# A nanobody against the strand and helix face of Pcc1

The nanobody covered a surface of Pcc1, a transcription factor from Methanomicrobiales, where a strand lay beside a helix. Aromatic and aliphatic side chains filled the middle, with charged residues around them.

Target sequence: MSSETSDVHEAVFRFMPDEPRLIYAAVLPELEDIGRSSASLSLDEDGCLTLSITGEDVPALRAALNTYLRLVMIAEEMQEVILP

Starting nanobody: DVQLVESGGGLVNPGGSLRLSCAASGRTISDLAMGWFRQAPGKEREFVVAITRGGTTYDAVSLEGRFTISRDNAKNTVYLQINSLRPEDTAVYYCASADGDDIVSILFGDDLDYWGQGTLVTVSS

Predicted structure:
Amino acid sequence: MSSETSDVHEAVFRFMPDEPRLIYAAVLPELEDIGRSSASLSLDEDGCLTLSITGEDVPALRAALNTYLRLVMIAEEMQEVILP
Amino acid sequence: DVQLVESGGGLVNPGGSLRLSCAASGRTISDLAMGWFRQAPGKEREFVVAITRGGTTYDAVSLEGRFTISRDNAKNTVYLQINSLRPEDTAVYYCASADGDDIVSILFGDDLDYWGQGTLVTVSS
Repeated sequence: MSSETSDVHEAVFRFMPDEPRLIYAAVLPELEDIGRSSASLSLDEDGCLTLSITGEDVPALRAALNTYLRLVMIAEEMQEVILP
Repeated sequence: DVQLVESGGGLVNPGGSLRLSCAASGRTISDLAMGWFRQAPGKEREFVVAITRGGTTYDAVSLEGRFTISRDNAKNTVYLQINSLRPEDTAVYYCASADGDDIVSILFGDDLDYWGQGTLVTVSS
């Protein structure tokens, strides 16, 4: 986070959900180059996902984070709904 | 309501490791998204790591995987493991939480409901 949020309007996060391949498959098709932001998602061999987002300014970056992290959360919740 | 108390800070040598604790009371930590932040002298508070209610962890890539969050529900405590310590890691470290799974608020470090008082980590140079 040191250089990624201050002067380049960028956020890069690593996360490791319980079902990384499921999350990857669910979220990747929803990553679109929409307007003022861009995003990418990669999955490494250890099951760690990296979400990289850039925006024109801080509000655009925050809006993109809300959009894409909500997609991740929805994918995780759908797993939990199967086993209430 | 929720009270968070950090501990475990101190003076450490470069290359060393340290584990910080955040003891919570008032609520069960399994019902909260939790995060660690830090603030170096003269700098803005910055995000370090977070864990959702479901256990998914998020960390800043710029910290190179040196910071790991975990929790112990039986002790109602969240931990921050800091490895390969560097002088630039010198900061006051804060534990914070938000109701529900508002991970975006945690990543931006704003509108968070509960904050600890912080614990100082000093890495000698």

All structures and binding effects described here were computed, not measured. Residues are numbered sequentially along each chain, not by an antibody scheme.

Initially, the binder's CDR2 and nearby framework ran along target Val12 to Phe15, while CDR3 covered the helix from target Leu61 to Met73. Each variant was made from the reference, the best design up to that point, and compared with it. Every mutation was in the binder.

## The loops along the strand and helix

With glycine 100 to asparagine and serine 105 to alanine, predicted binding held steady. Position 100 had no stable contact either way, and position 105 only grazed target Arg62. The reference stayed.

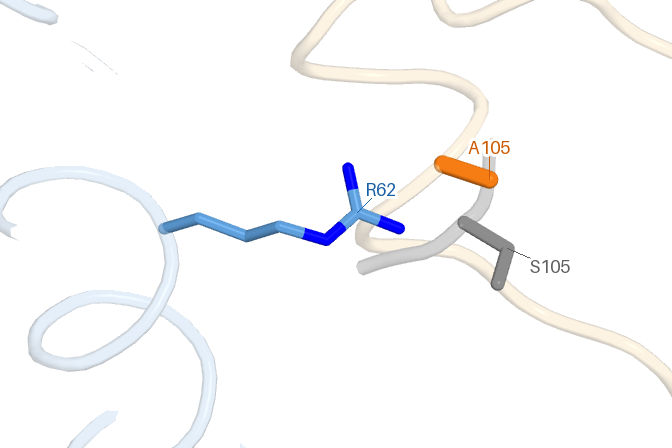
Serine 105 to alanine near Arg62, with the old side chain gray, the new one orange and target residues blue. Throughout, dashed lines are the polar contacts of just the one model drawn; the text goes by what most predictions agree on, which may be fewer bonds.

The short version for tyrosine 58 to phenylalanine with aspartate 59 to glutamate: no predicted change. The ring still packed against target Phe15 and Leu69, and the longer acid kept the backbone hydrogen bond and salt bridge to target Arg14. Neither mutation was retained.

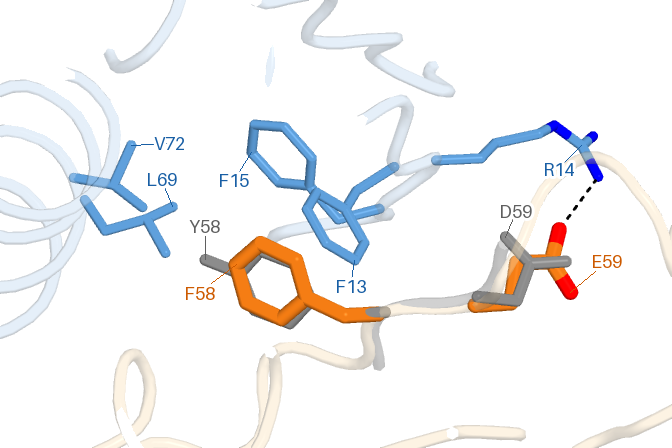
Tyrosine 58 to phenylalanine and aspartate 59 to glutamate near target Arg14, Phe15 and Leu69.

Once glycine 54 was changed to arginine, binding was expected to increase. Glycine had made no lasting contact, whereas arginine lay against target Glu76 and Glu80 and formed salt bridges with Glu77 and Glu80. A long, positive side chain apparently suited this acidic patch, and the variant became the reference.

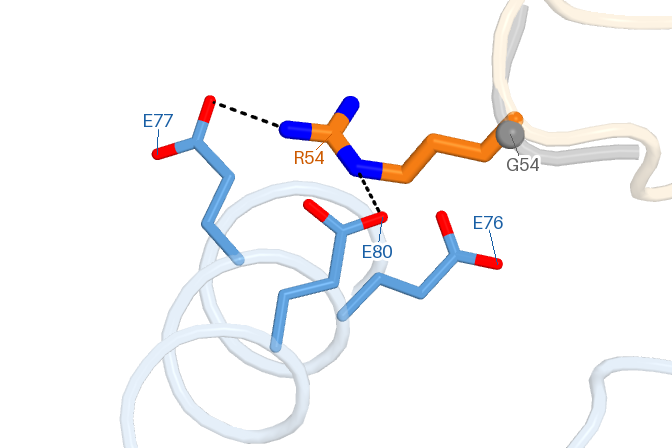
Glycine 54 to arginine beside target Glu76, Glu77 and Glu80.

With tyrosine 58 to aspartate, predicted binding weakened sharply, and no reliable pose emerged. Replacing a ring with a small, charged group beside target Phe15 and Leu69 probably left that hydrophobic patch poorly covered.

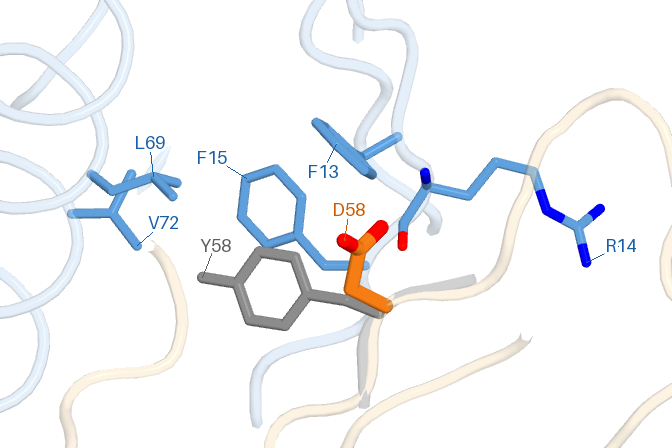
Tyrosine 58 to aspartate, laid onto the earlier pose near target Phe15 and Leu69.

The short version for aspartate 59 to glutamate with leucine 107 to isoleucine: worse predicted binding. Both positions kept their target partners, Arg14 and Phe13 respectively, but binder Thr57 lost its backbone hydrogen bond to target Met16. Glutamate had been tolerated earlier, which cast suspicion on isoleucine without isolating it.

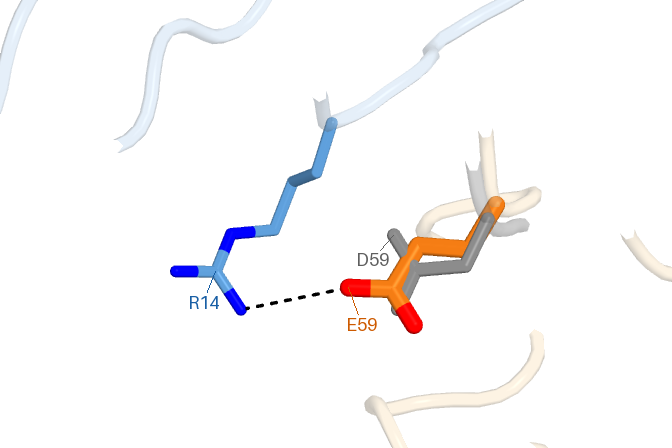
Aspartate 59 to glutamate beside target Arg14.

Once isoleucine 103 was changed to leucine, binding was expected to stay level. Either isomer packed against target Leu69 in this pose, and the reference kept isoleucine.

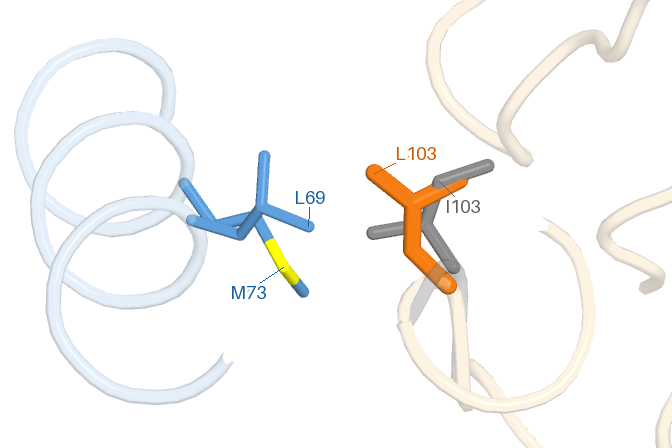
Isoleucine 103 to leucine near target Leu69 and Met73.

## Around target Phe13, Phe15 and Leu69

With threonine 56 to methionine and tyrosine 58 to aspartate, predicted binding improved greatly, and the pose shifted. Threonine had touched target Phe15 and hydrogen-bonded to Glu76; methionine reached across target Phe13, Phe15, Leu69 and Val72. Binder Asp58 now lay against target Met1 and Phe13, hydrogen-bonding to the Met1 backbone.

The backbone pairing moved too: binder Thr57 switched from target Met16 to Arg14, and binder Asp59 from Arg14 to Met1. Since aspartate alone had fared badly, methionine probably compensated by filling the patch that tyrosine had covered, though it was never tried alone. Both mutations entered the reference.

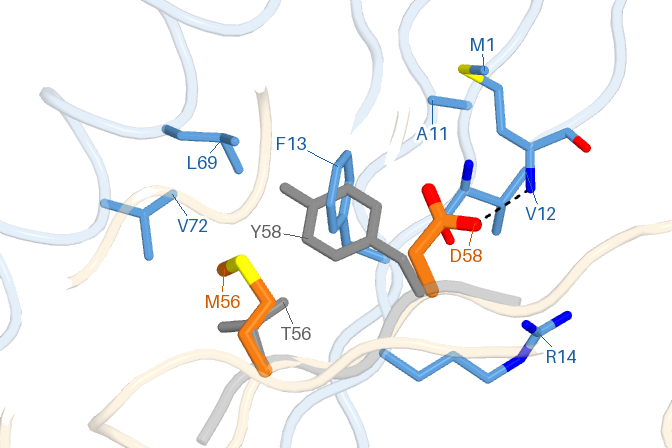
Threonine 56 to methionine and tyrosine 58 to aspartate near target Met1, Phe13 and Leu69, with the old binder laid onto the new pose.

The short version for glycine 100 to asparagine with isoleucine 103 to leucine: much worse modelled binding. No dependable pose was found. Binder Ile103 had come to rest on target Phe13 in the reference, so its shape may have mattered more than before, but this pair could not separate the effects.

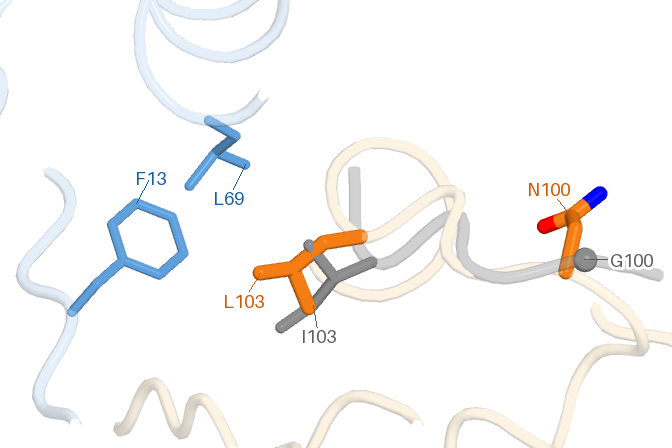
Isoleucine 103 to leucine and glycine 100 to asparagine, with target Phe13 and Leu69.

Once isoleucine 103 to leucine was combined with leucine 112 to isoleucine, binding was expected to decrease. Binder Leu103 touched target Leu69 as well as Phe13, while position 112 remained without a stable contact. The contacts did not explain the decline.

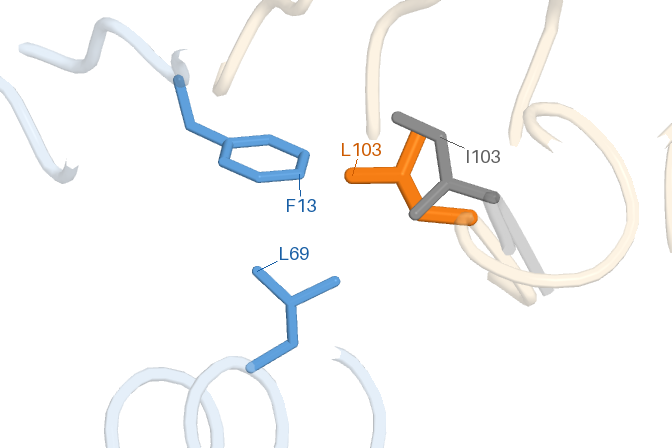
Isoleucine 103 to leucine near target Phe13 and Leu69.

With threonine 57 to valine and aspartate 58 to phenylalanine, predicted binding fell steeply. The pose moved, and valine lost threonine's backbone bond to target Arg14. The ring left target Met1 for Phe15, Leu69 and Met73, while binder Met56 lost target Phe13 and Leu69. Ring and methionine seemed to compete for one patch.

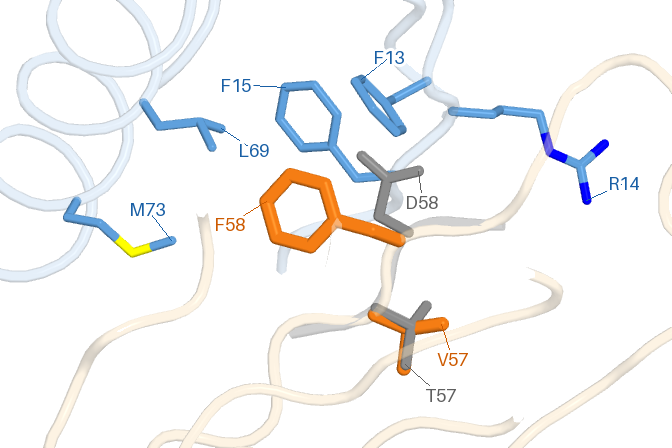
Aspartate 58 to phenylalanine and threonine 57 to valine near target Arg14, Phe15 and Leu69, with the old binder laid onto the new pose.

The short version for aspartate 58 to tyrosine with isoleucine 103 to leucine: binding was predicted to be far weaker. In a shifted pose, tyrosine returned to target Phe15 and Leu69, and position 103 moved from target Phe13 to Leu69. Binder Met56 lost target Phe13, Leu69 and Val72, again suggesting competition.

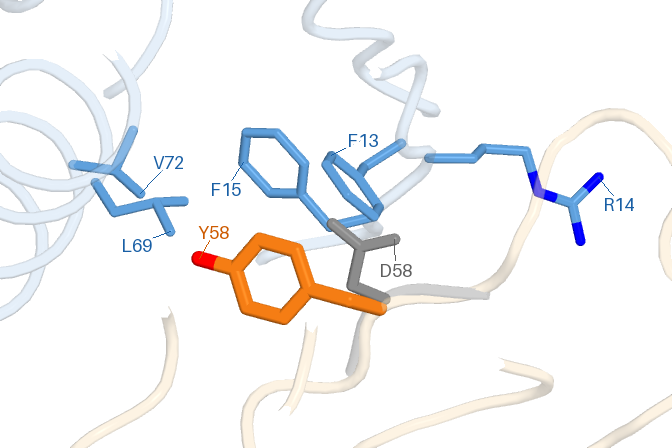
Aspartate 58 to tyrosine near target Phe15 and Leu69, with the old binder laid onto the new pose.

Once serine 105 to leucine was paired with leucine 107 to methionine, binding was expected to drop sharply. Position 105 still only brushed target Arg62. Position 107 kept target Phe13 but traded Met1 for Leu65, and binder Asp58 and Asp59 lost their hydrogen bonds to Met1. Loosening the target's N-terminus may have been the cost.

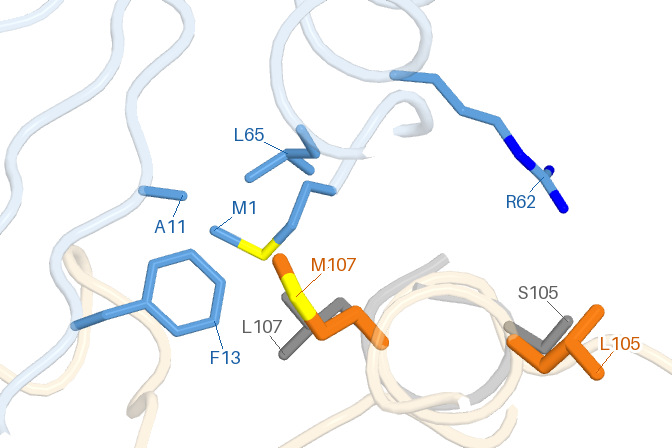
Leucine 107 to methionine and serine 105 to leucine near target Met1, Phe13, Arg62 and Leu65.

With isoleucine 103 to leucine alone, predicted binding weakened greatly. Leucine still touched target Phe13, but the pose shifted and the hydrogen bonds to target Met1 disappeared. A swap tolerated in the earlier pose was costly here, perhaps because isoleucine's branching near the backbone helped seat the loop.

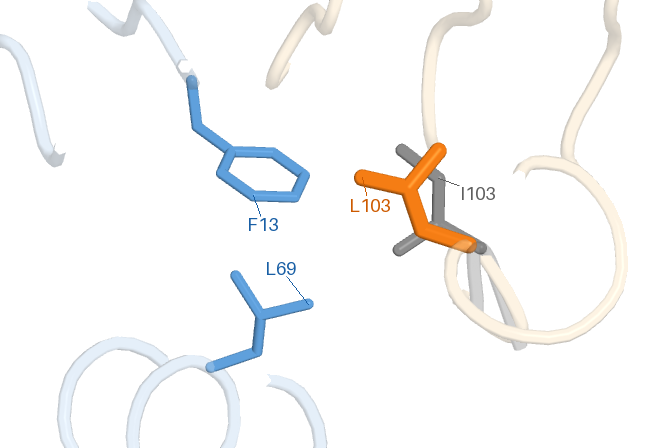
Isoleucine 103 to leucine beside target Phe13 and Leu69.

The short version for glycine 100 to asparagine alone: no expected change. Neither residue engaged the target steadily, which pointed to leucine as the problem in the pairing that had yielded no reliable pose. The reference kept glycine.

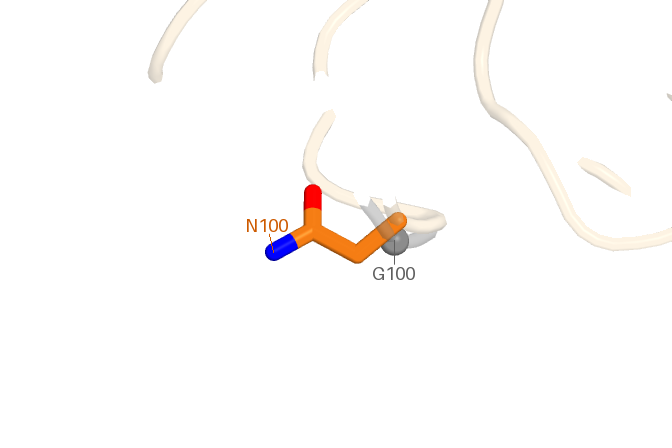
Glycine 100 to asparagine, with no target residue close enough to draw.

Once threonine 57 to leucine was combined with aspartate 58 to tyrosine, binding was expected to decrease greatly. The pose shifted, and leucine merely skimmed the target strand, losing the backbone bond to Arg14. Tyrosine again took target Phe15 and Leu69, apparently displacing binder Met56 from target Phe13 and Leu69.

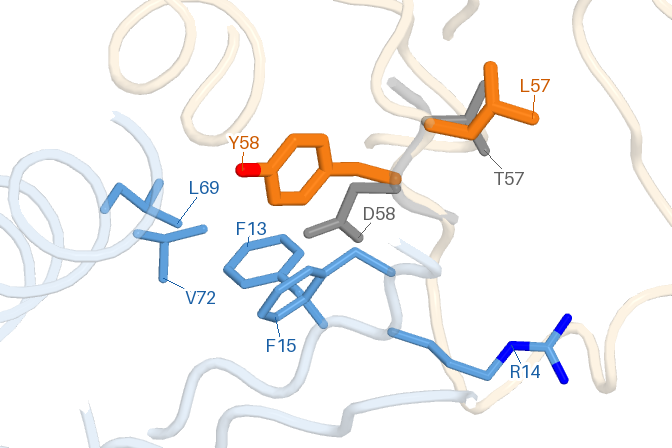
Aspartate 58 to tyrosine and threonine 57 to leucine near target Arg14, Phe15 and Leu69, with the old binder laid onto the new pose.

## The helix and the charged residues

With arginine 54 to glutamate and serine 105 to glycine, predicted binding fell sharply. Position 54 lost its packing against target Glu76 and its salt bridge to Glu80, while position 105 lost only a glancing touch on target Arg62. An acid facing an acidic patch was the likelier cause, although it was not isolated.

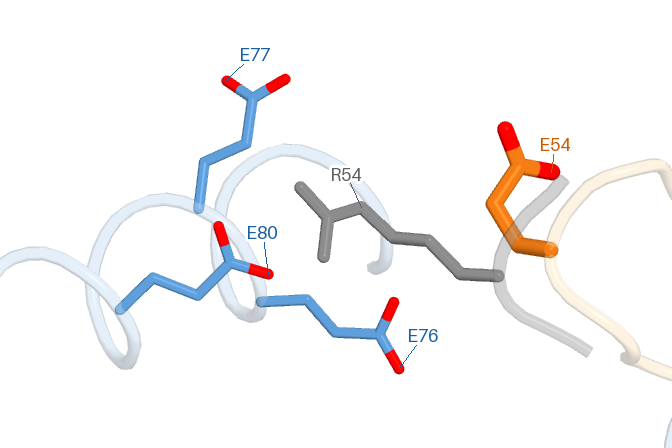
Arginine 54 to glutamate near target Glu76, Glu77 and Glu80.

The short version for phenylalanine 108 to valine: much worse predicted binding. The ring had spanned target Met1, Val58, Leu61, Arg62 and Leu65, whereas valine reached only target Val8 and Val58. The CDR2 hydrogen bonds to Met1 also vanished, suggesting that the ring's bulk both covered the helix and steadied the terminus.

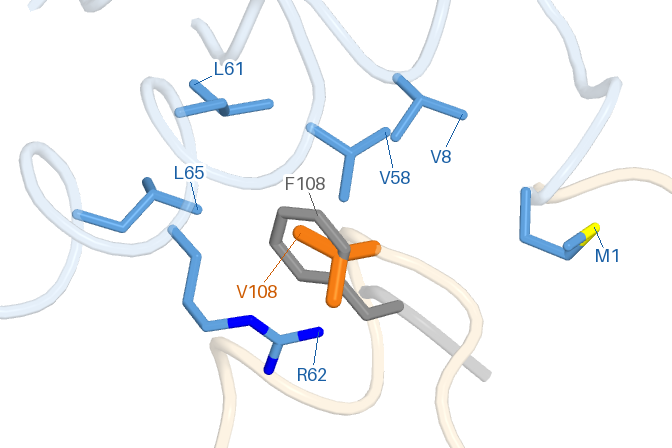
Phenylalanine 108 to valine near target Met1, Val58, Leu61, Arg62 and Leu65.

Once threonine 57 to glutamine was paired with aspartate 59 to asparagine, binding was expected to decrease. Glutamine kept the backbone bond to target Arg14. Neutral asparagine lost both the salt bridge to Arg14 and the backbone bond to target Met1, making it the more plausible cause.

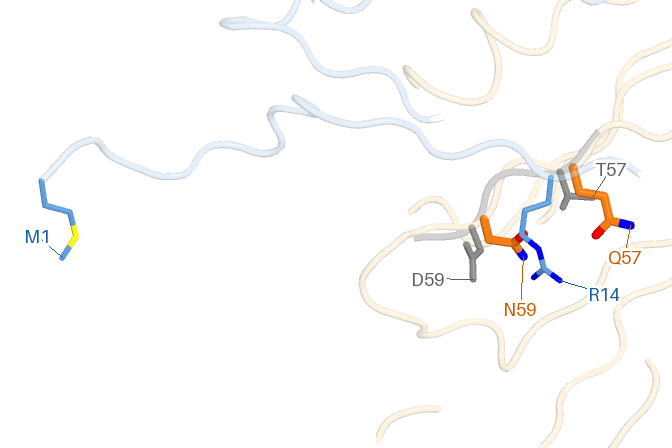
Threonine 57 to glutamine and aspartate 59 to asparagine near target Met1 and Arg14.

With aspartate 110 to proline, predicted binding weakened greatly. The salt bridge to target Arg62 disappeared, and binder Val104 lost target Leu65. Both the missing charge and proline's constraint on the loop could have contributed.

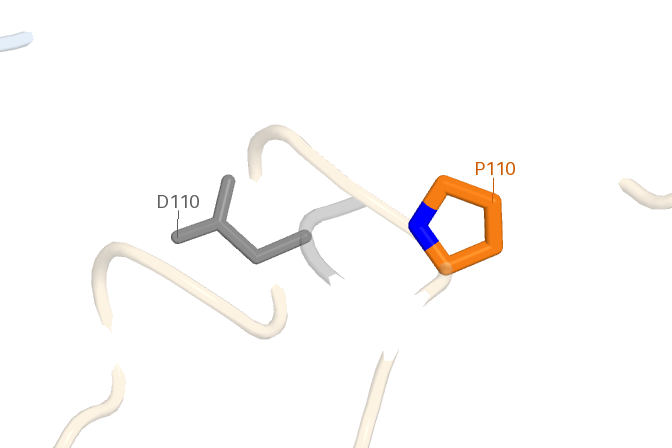
Aspartate 110 to proline, with the old binder laid onto the new pose and no target residue close enough to draw.

## What this surface wanted

The best design carried glycine 54 to arginine, threonine 56 to methionine and tyrosine 58 to aspartate. It was predicted to bind far better than the start, with moderate confidence in the modelled interface.

Final nanobody: DVQLVESGGGLVNPGGSLRLSCAASGRTISDLAMGWFRQAPGKEREFVVAITRRGMTDDAVSLEGRFTISRDNAKNTVYLQINSLRPEDTAVYYCASADGDDIVSILFGDDLDYWGQGTLVTVSS

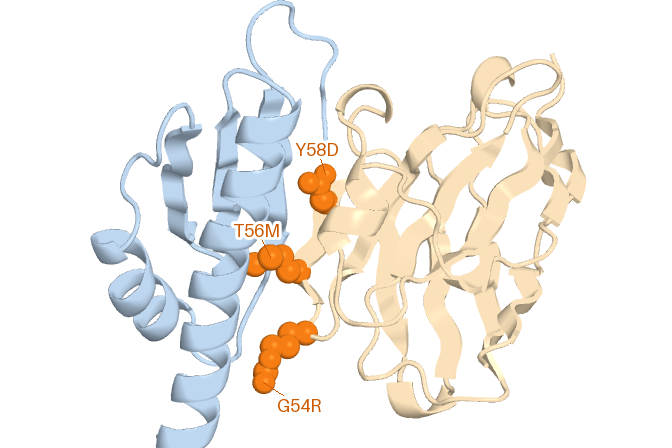
The final complex, with the target pale blue, the binder pale orange and the changed side chains as orange spheres.

The predictions favored a hydrophobic center bordered by complementary charges. In the center, the binder used a long, flexible Met56 over target Phe13, Phe15, Leu69 and Val72, Ile103 and Leu107 against target Phe13, and a bulky Phe108 beside Val104 on the helix. At the edges, binder Arg54 met target Glu80, Asp59 met target Arg14, and Asp110 met target Arg62. Binder Thr57 paired with the strand backbone, while Asp58 and Asp59 held target Met1, a loop contact that was easily lost.

The predictions disfavored aspartate at binder position 58 without Met56, and, in paired mutations, a ring there alongside Met56. They also argued against leucine at 103 in the final pose, a small side chain at 108, and variants that removed or reversed the edge charges.